# Minibinder changes against a gammaproteobacterial CBS domain-containing protein

An arginine on a loop, next to a stretch of largely hydrophobic helical surface, was the most distinctive residue of this site. The target was a CBS domain-containing protein from Gammaproteobacteria, and the binder was a helical miniprotein of 68 residues.

Target sequence: MDVKYLLRRKESANHFGVSPEQRLTDAVRLMMQHRIGSLVVMEDEKLVGIISERDVMRAADDHLDRFRDVQVKDVMTSDPVTCTAEMTVDDAMDTLLHNATGNRIRHLPVLSDGQLVGVISIGDIIQALLTETRFENRLLKHYIKNWPEEGL

Starting binder: SDLVKKIFFYLLEYGDPEDVKHLLRLMLSVRKMVKEGKVSEKEKERFFSSLEFLKKEYPDEFEKVINE

Here is the predicted structure of the unmutated complex.
Amino acid sequence: MDVKYLLRRKESANHFGVSPEQRLTDAVRLMMQHRIGSLVVMEDEKLVGIISERDVMRAADDHLDRFRDVQVKDVMTSDPVTCTAEMTVDDAMDTLLHNATGNRIRHLPVLSDGQLVGVISIGDIIQALLTETRFENRLLKHYIKNWPEEGL
Amino acid sequence: SDLVKKIFFYLLEYGDPEDVKHLLRLMLSVRKMVKEGKVSEKEKERFFSSLEFLKKEYPDEFEKVINE
């Protein structure tokens, strides 16, 4: 399964964008309205950042008295780590793991030929596994056989 | 494959409650198949131990998912 396939199966293949100069409260409103955990940050049709619900929570803690004045650019992850549509989901998961400690990346913008075509999260990966499992009993047995031991 | 192991490791170290709910939905959807299926007793034990661990560590998320 590759990232391109995962994006096609997302029901709302949606990524929503904001500008760096927009208020953080506008980003929060968009997240709530569309029930999404992240937004891409676009400037002149270029991907310049990503902002997540966790970034919002951090901003609330850091900007107690000035939260309504906070701009997206003050909180966003600039120059985010990305993946390609041609990558496997397993390699995309490696990208999430490799960048989790430093940047706490939970969402990966997906590029195809340098163009943003979507965003994926660990929730999207898990949902894709759940959907495949419903259609293929052999795949389900494979996951059960390889179920992890550590920490659980 | 290693994908499931990577997901579990990520969730235990970096996951939030919403991500854990997705995993719980997956585990609960396959629970009957594991109990009744042609898997080894060791595989059954690993699966149910993992589920009990998540139930203990994420009790609110477990209750939300089971009541869906």

All structures and outcomes here were computed rather than measured, and real binding may differ. Each design was made by changing the parent sequence, meaning the highest-ranked binder up to that point.

## p.Tyr10Gly/p.Asp19Tyr

Tyr10, on the binder's first helix, lay against target Met93, Leu96, Leu97, Ala100 and Ile122 and hydrogen-bonded to the backbone of Ile105. Asp19, on its second helix, formed a salt bridge with target Arg106 and touched Ile122. With glycine and tyrosine in their places, the design ranked far lower and could not be placed reliably on the target. Losing either the aromatic ring or the charge could have been responsible.

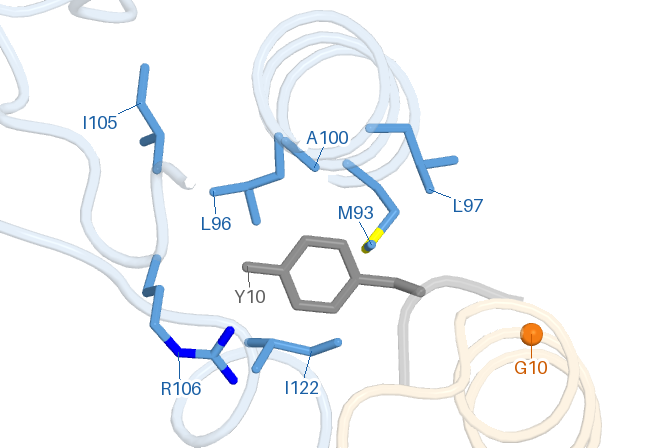
The p.Tyr10Gly change is laid onto the parent's pose, with the old side chain gray, the new residue orange and target residues including Met93, Leu96, Leu97 and Ile122 blue. Throughout, dashed lines are the polar contacts of just the one model drawn; a bond that most other predictions lack is treated as absent in the text.

## p.Asp19Ser

Binder Asp19, the partner of target Arg106 and Ile122, was changed alone to serine. Predicted binding was weaker, and the binding position was uncertain. A short, neutral hydroxyl probably could not stand in for a carboxylate beside the arginine.

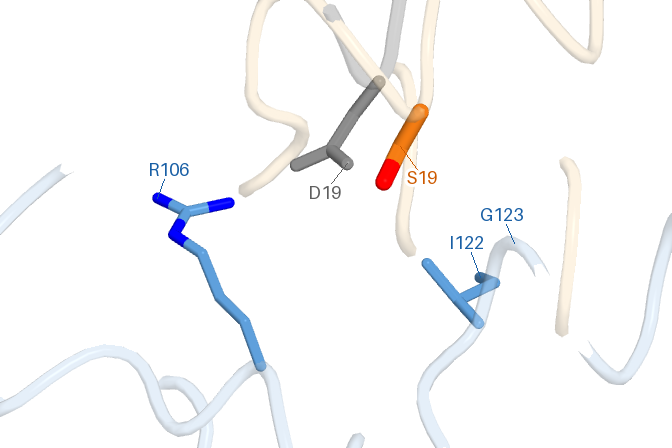
The p.Asp19Ser change is shown with target Arg106, Ile122 and Gly123.

## p.Asp19Trp/p.Glu43Pro

Tryptophan replaced the same Asp19, while proline replaced Glu43, which touched target Lys145 from the binder's third helix. This was a much poorer predicted binder, with no dependable pose. Beyond the lost charge, the bulky ring may have fitted badly, or proline may have disturbed the helix.

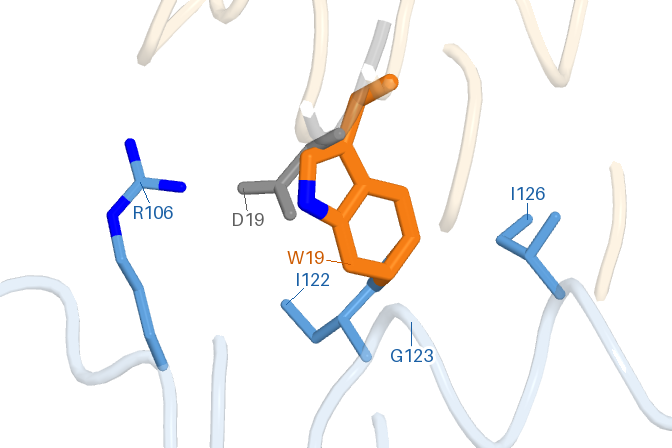
The p.Asp19Trp change appears beside target Arg106, Ile122 and Ile126.

## p.Leu3Asn

Leu3, near the start of the binder's first helix, rested on target Val89, Met93 and Leu129. When it became asparagine, predicted binding was greatly reduced and no convincing complex emerged. The side chains are similar in size, so the likely problem was a polar amide facing a hydrophobic patch that could not satisfy its hydrogen bonds.

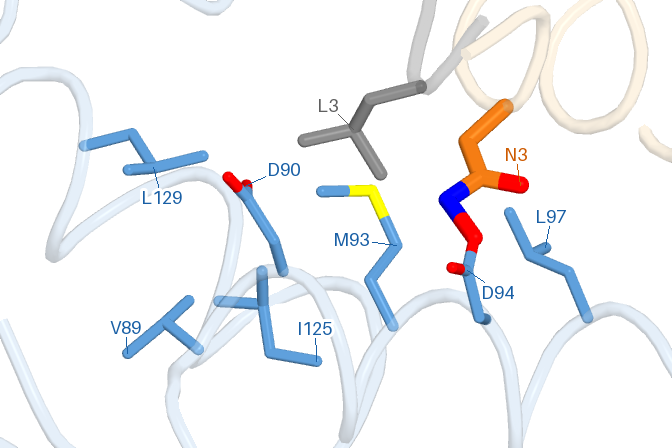
Target Val89, Met93, Ile125 and Leu129 are drawn around p.Leu3Asn.

## p.Leu12Lys/p.Tyr14Asp

Binder Leu12, which touched target Leu152, became lysine. Tyr14, in the following loop, became aspartate; it had leaned on target Ala100 and made a backbone hydrogen bond to Arg106. The design ranked higher and became the parent sequence.

Asp14 formed salt bridges with target Arg54 and Arg104 and backbone hydrogen bonds to Arg104 and Arg106, whereas Lys12 had no lasting contact. Binder Tyr10 also gained a backbone hydrogen bond to target Arg104, although binder Asp16 lost its salt bridge to Arg106. An acid among these arginines was a plausible source of the gain, but neither change was tested alone.

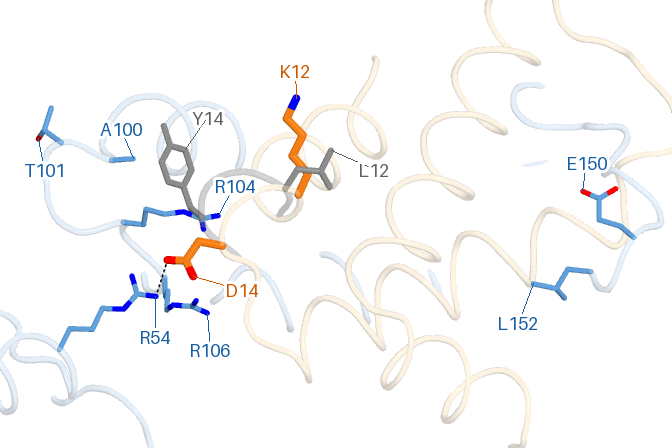
The p.Leu12Lys/p.Tyr14Asp changes are shown with target Arg54, Arg104, Arg106 and Leu152.

## p.Arg31Ser

Arg31, on the binder's second helix, had no consistent partner on the target and was changed to serine. Predicted binding was essentially unchanged, and the parent sequence was kept. Serine found no partner either, suggesting that the position mattered little to the interface.

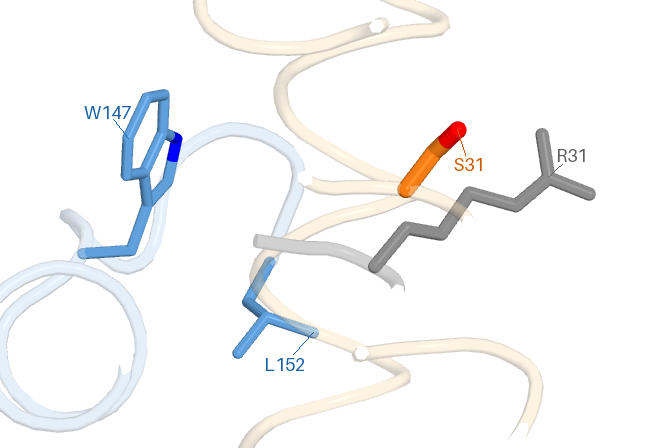
The p.Arg31Ser change appears with target Trp147 and Leu152.

## p.Val4Trp

Tryptophan replaced Val4, which touched target Tyr143 from the binder's first helix. The design was predicted to bind more weakly. The ring reached target Leu129 and Trp147 as well as Tyr143, but binder Tyr10 lost its backbone hydrogen bond to target Arg104, and binder His22 lost contact with target Gln127. Accommodating the extra bulk may have cost more elsewhere than it gained locally.

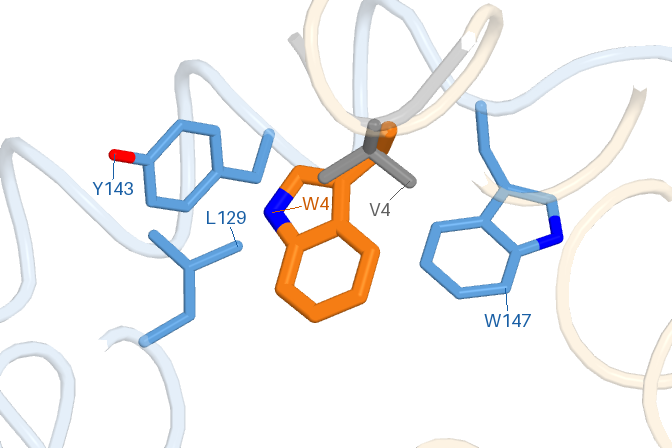
Target Leu129, Tyr143 and Trp147 are drawn around p.Val4Trp.

## p.Arg46Phe

Arg46, on the binder's third helix, made no stable target contact in the parent sequence. Changing it to phenylalanine gave a better predicted binder, which was carried forward.

Phe46 did not engage the target either, but the binder shifted. Its Asp16 regained the salt bridge with target Arg106, and its Leu26 and Val30 reached target Ile126 and Thr133, respectively. The benefit seemed indirect, since contacts at position 46 did not explain it.

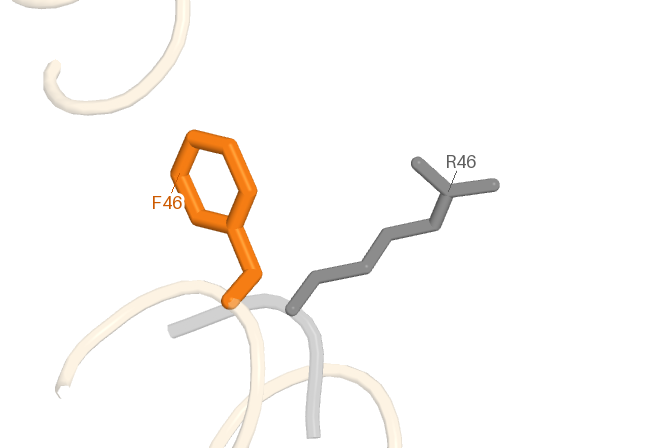
The p.Arg46Phe change is shown with no target residue near enough to draw.

## p.Leu26Lys

Leu26, on the binder's second helix, sat against target Ile126, Leu129 and Leu130. With lysine there, predicted binding was much weaker and the binder had no reliable placement. Burying a charge among these aliphatic side chains would probably have stripped away its water without supplying a compensating partner.

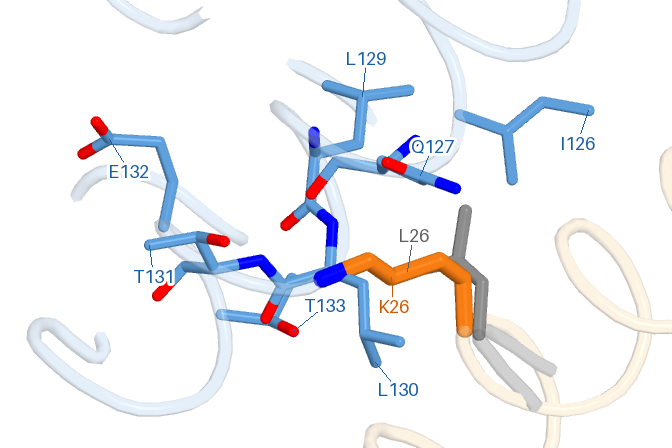
The p.Leu26Lys change is laid onto the parent's pose beside target Ile126, Leu129 and Leu130.

## p.Leu11Ala/p.Lys12Leu/p.Asp14Tyr/p.Glu57Lys

Binder Leu11, which touched target Ile122, became alanine, positions 12 and 14 reverted to leucine and tyrosine, and Glu57 became lysine. Asp14 had been paired with target Arg54 and Arg106, while Lys12 and Glu57 had no regular partners. The design ranked far lower, without a trustworthy pose. The smaller side chain at 11 and the missing acid at 14 were the likeliest causes, though they could not be separated.

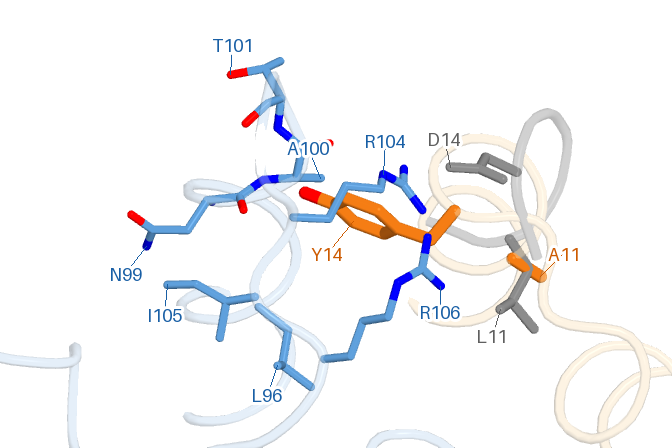
The p.Leu11Ala/p.Asp14Tyr changes are laid onto the parent's pose near target Ala100, Arg104 and Arg106.

## p.Leu3Val/p.Ile7Phe/p.His22Asp/p.Arg25Lys

Binder Leu3 and Ile7, which together covered target Met93, Ile122, Ile125, Ile126 and Leu129, became valine and phenylalanine. Aspartate replaced His22, which touched target Ile126 and hydrogen-bonded to Gln127, and lysine replaced Arg25, which lay on target Leu130. Predicted binding was sharply reduced, and the arrangement of the complex was unclear. Reshaping the hydrophobic face or putting a charge beside target Ile126 could each have spoiled the fit.

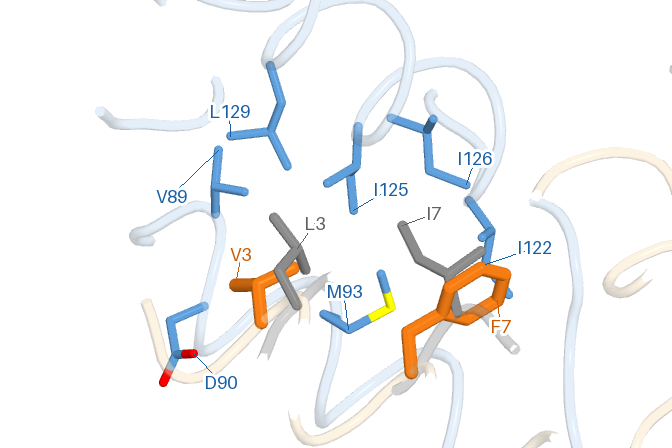
The p.Leu3Val/p.Ile7Phe changes appear with target Met93, Ile122, Ile126 and Leu129.

## p.Asp16Ser

Binder loop residue Asp16, which formed salt bridges with target Arg54 and Arg106, was changed to serine. The result was a far poorer predicted binder. The pose moved, and Ser16 only grazed target Arg106. Because this change came alone, it suggested strongly that the carboxylate helped hold the loop against the arginines.

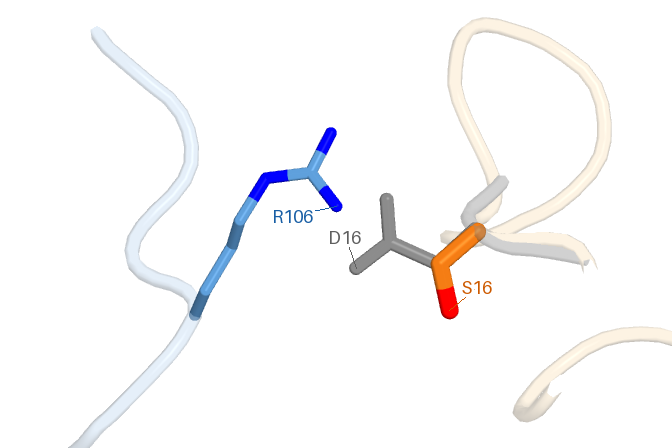
The p.Asp16Ser change is shown near target Arg106, with the old binder laid onto the new pose.

## p.Asp19Gly/p.Leu26Met/p.Ser29Asn/p.Glu43Leu

Glycine replaced binder Asp19, by now touching only target Ile122, and methionine replaced Leu26 against target Ile126, Leu129 and Leu130. Ser29, which brushed target Leu130 and Thr133, became asparagine, and Glu43, beside target Lys145, became leucine. The design ranked far below the parent sequence and had no well-defined pose. Glycine may have loosened the second helix, or methionine may have fitted less snugly, but no single cause was isolated.

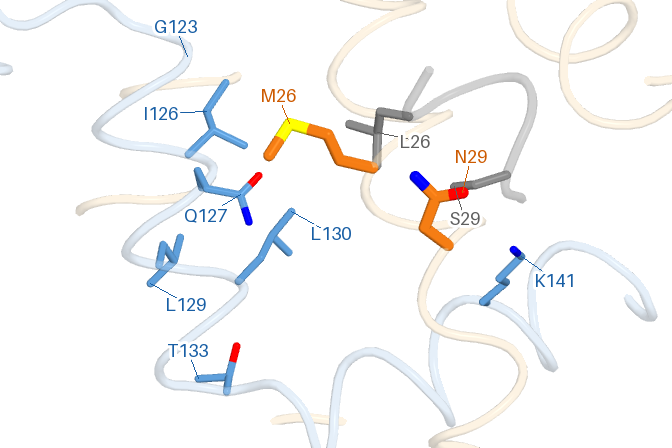
Target Ile126, Leu129, Leu130 and Thr133 are drawn around p.Leu26Met/p.Ser29Asn.

## p.Tyr10Phe

Binder Tyr10 nestled among target Met93, Leu96, Leu97, Ala100 and Ile122 and hydrogen-bonded to the Ile105 backbone. Phenylalanine left predicted binding about the same, and the parent sequence stayed. Phe10 lost that bond but kept the packing and its backbone hydrogen bond to target Arg104, and also touched Arg106. The ring apparently mattered more than the hydroxyl.

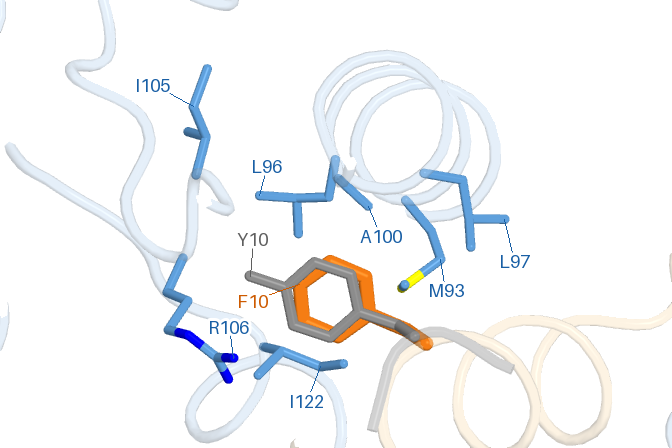
The p.Tyr10Phe change appears among target Met93, Leu96, Leu97, Ile105 and Arg106.

## p.His22Asn

Asparagine replaced His22, which contacted target Ile126 and hydrogen-bonded to Gln127 from the binder's second helix. Predicted binding was improved, and this became the parent sequence. Asn22 retained only the Ile126 contact, while binder Leu26 stopped touching that residue. A smaller polar side chain may have sat more comfortably here, but the contacts did not account for the gain.

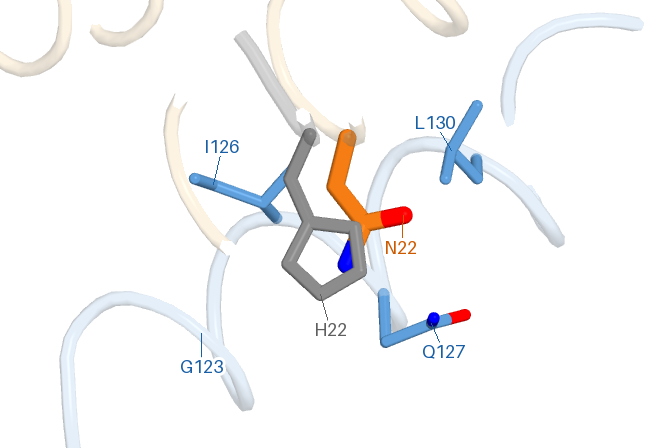
The p.His22Asn change is shown with target Ile126, Gln127 and Leu130.

## p.Lys6Asp/p.Phe48Asn

Lys6, on the binder's first helix, formed salt bridges with target Asp90 and Asp94 and lay along Met93 and Leu97. It became aspartate, and binder Phe48, which had no steady partner, became asparagine. The design ranked lower. Asp6 still touched target Leu97 but sat close to the like charge of Asp94. Trading attraction for repulsion was the probable cause, although losing Phe48 might also have affected the binder's fold.

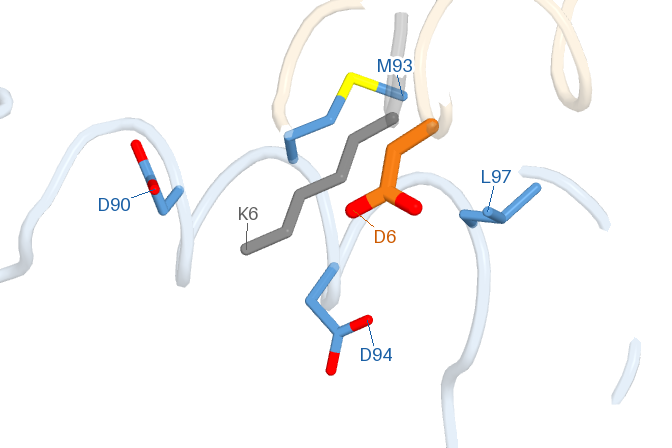
Target Asp90, Met93, Asp94 and Leu97 are drawn around p.Lys6Asp.

## p.Leu3Met/p.Asn22Val/p.Lys35Arg/p.Phe46Ser

Methionine replaced binder Leu3, which touched target Val89, Met93, Ile125 and Leu129, and valine replaced Asn22 beside target Ile126. Binder Lys35 and Phe46, both without stable contacts, became arginine and serine. The design was predicted to bind much more weakly.

Met3 and Val22 kept the old contacts and added target Asp90 and Gln127, respectively, while Ser46 hydrogen-bonded to the backbone of target Trp147 and Pro148. However, the binder moved, separating its Ile7 from target Ile122 and its Tyr10 from target Ala100. New peripheral contacts perhaps failed to offset poorer central packing.

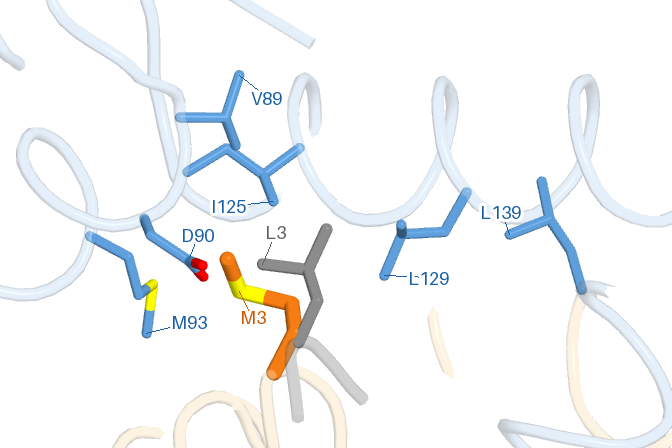
The p.Leu3Met change appears with target Val89, Asp90, Met93, Ile125 and Leu129.

## p.Lys5Glu/p.Tyr10Phe/p.Met33Glu/p.Glu57Lys

Binder Tyr10, seated against target Met93, Leu96, Leu97 and their neighbors, again became phenylalanine. Binder Lys5 and Met33 became glutamate and Glu57 became lysine; none of these had a persistent target contact. Predicted binding was stronger, and all the changes were kept.

The pose shifted, Phe10 touched target Arg106, and binder Asp14 gained a backbone hydrogen bond to target Arg54. The new charged residues found no steady partners. Since p.Tyr10Phe alone had been neutral in an earlier parent, they may have helped indirectly, but the contacts did not show how.

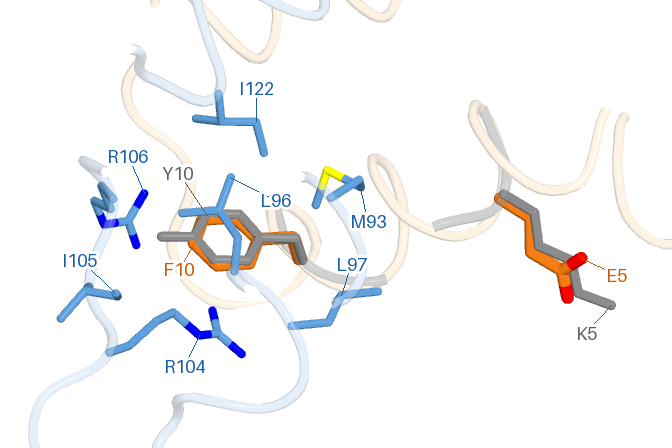
The p.Lys5Glu/p.Tyr10Phe changes are shown with target Met93, Leu97, Arg104 and Arg106.

## p.Ile7Asp/p.Asp16Gln

Binder Ile7, lodged against target Met93, Ile122 and Ile126, became aspartate, and Asp16, paired with target Arg54, became glutamine. The design ranked far lower, and no credible pose was found. Both changes could have hurt, one by pushing a charge into hydrophobic surface and the other by removing a charge from beside an arginine.

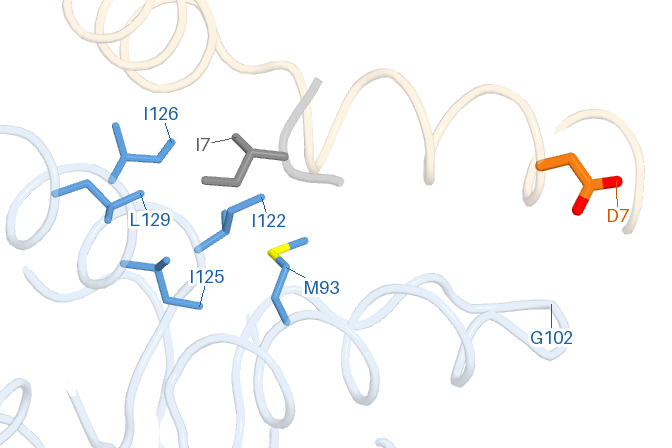
The p.Ile7Asp change is laid onto the parent's pose among target Met93, Ile122 and Ile126.

## The accumulated changes

The best design carried p.Lys5Glu/p.Tyr10Phe/p.Leu12Lys/p.Tyr14Asp/p.His22Asn/p.Met33Glu/p.Arg46Phe/p.Glu57Lys. It ranked far higher than the starting binder, and its interface was predicted with confidence.

Final binder: SDLVEKIFFFLKEDGDPEDVKNLLRLMLSVRKEVKEGKVSEKEKEFFFSSLEFLKKKYPDEFEKVINE

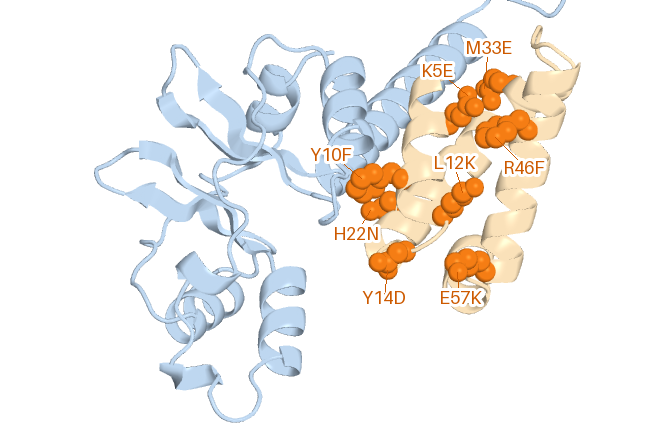
The whole final complex is shown with the target pale blue, the binder pale orange and the side chains that differ from the start as orange spheres.

## What the predictions favored

The predictions favored a hydrophobic face built from binder Leu3, Ile7, Leu11 and an aromatic ring at position 10, where tyrosine and phenylalanine both served. This face covered target Met93, Leu96, Leu97, Ile122, Ile126 and Leu129. From the second helix, Leu26 and Arg25 extended it to target Leu130, and asparagine was preferred to histidine at position 22.

Around this patch they favored complementary charges: binder Lys6 facing target Asp90 and Asp94, and binder Asp14 and Asp16 facing the target's Arg54 and Arg106 region. Binder Asp19 was also worth keeping, since every design that replaced it ranked lower, although it was not among the final contacts.

The predictions argued against polar or charged residues at binder positions 3, 7 and 26, tryptophan at 4, an acid at 6, very small residues at 10 or 11, and removal of the loop's acids. Of these, only the warnings at positions 3, 4, 16 and 26 rested on changes tested alone.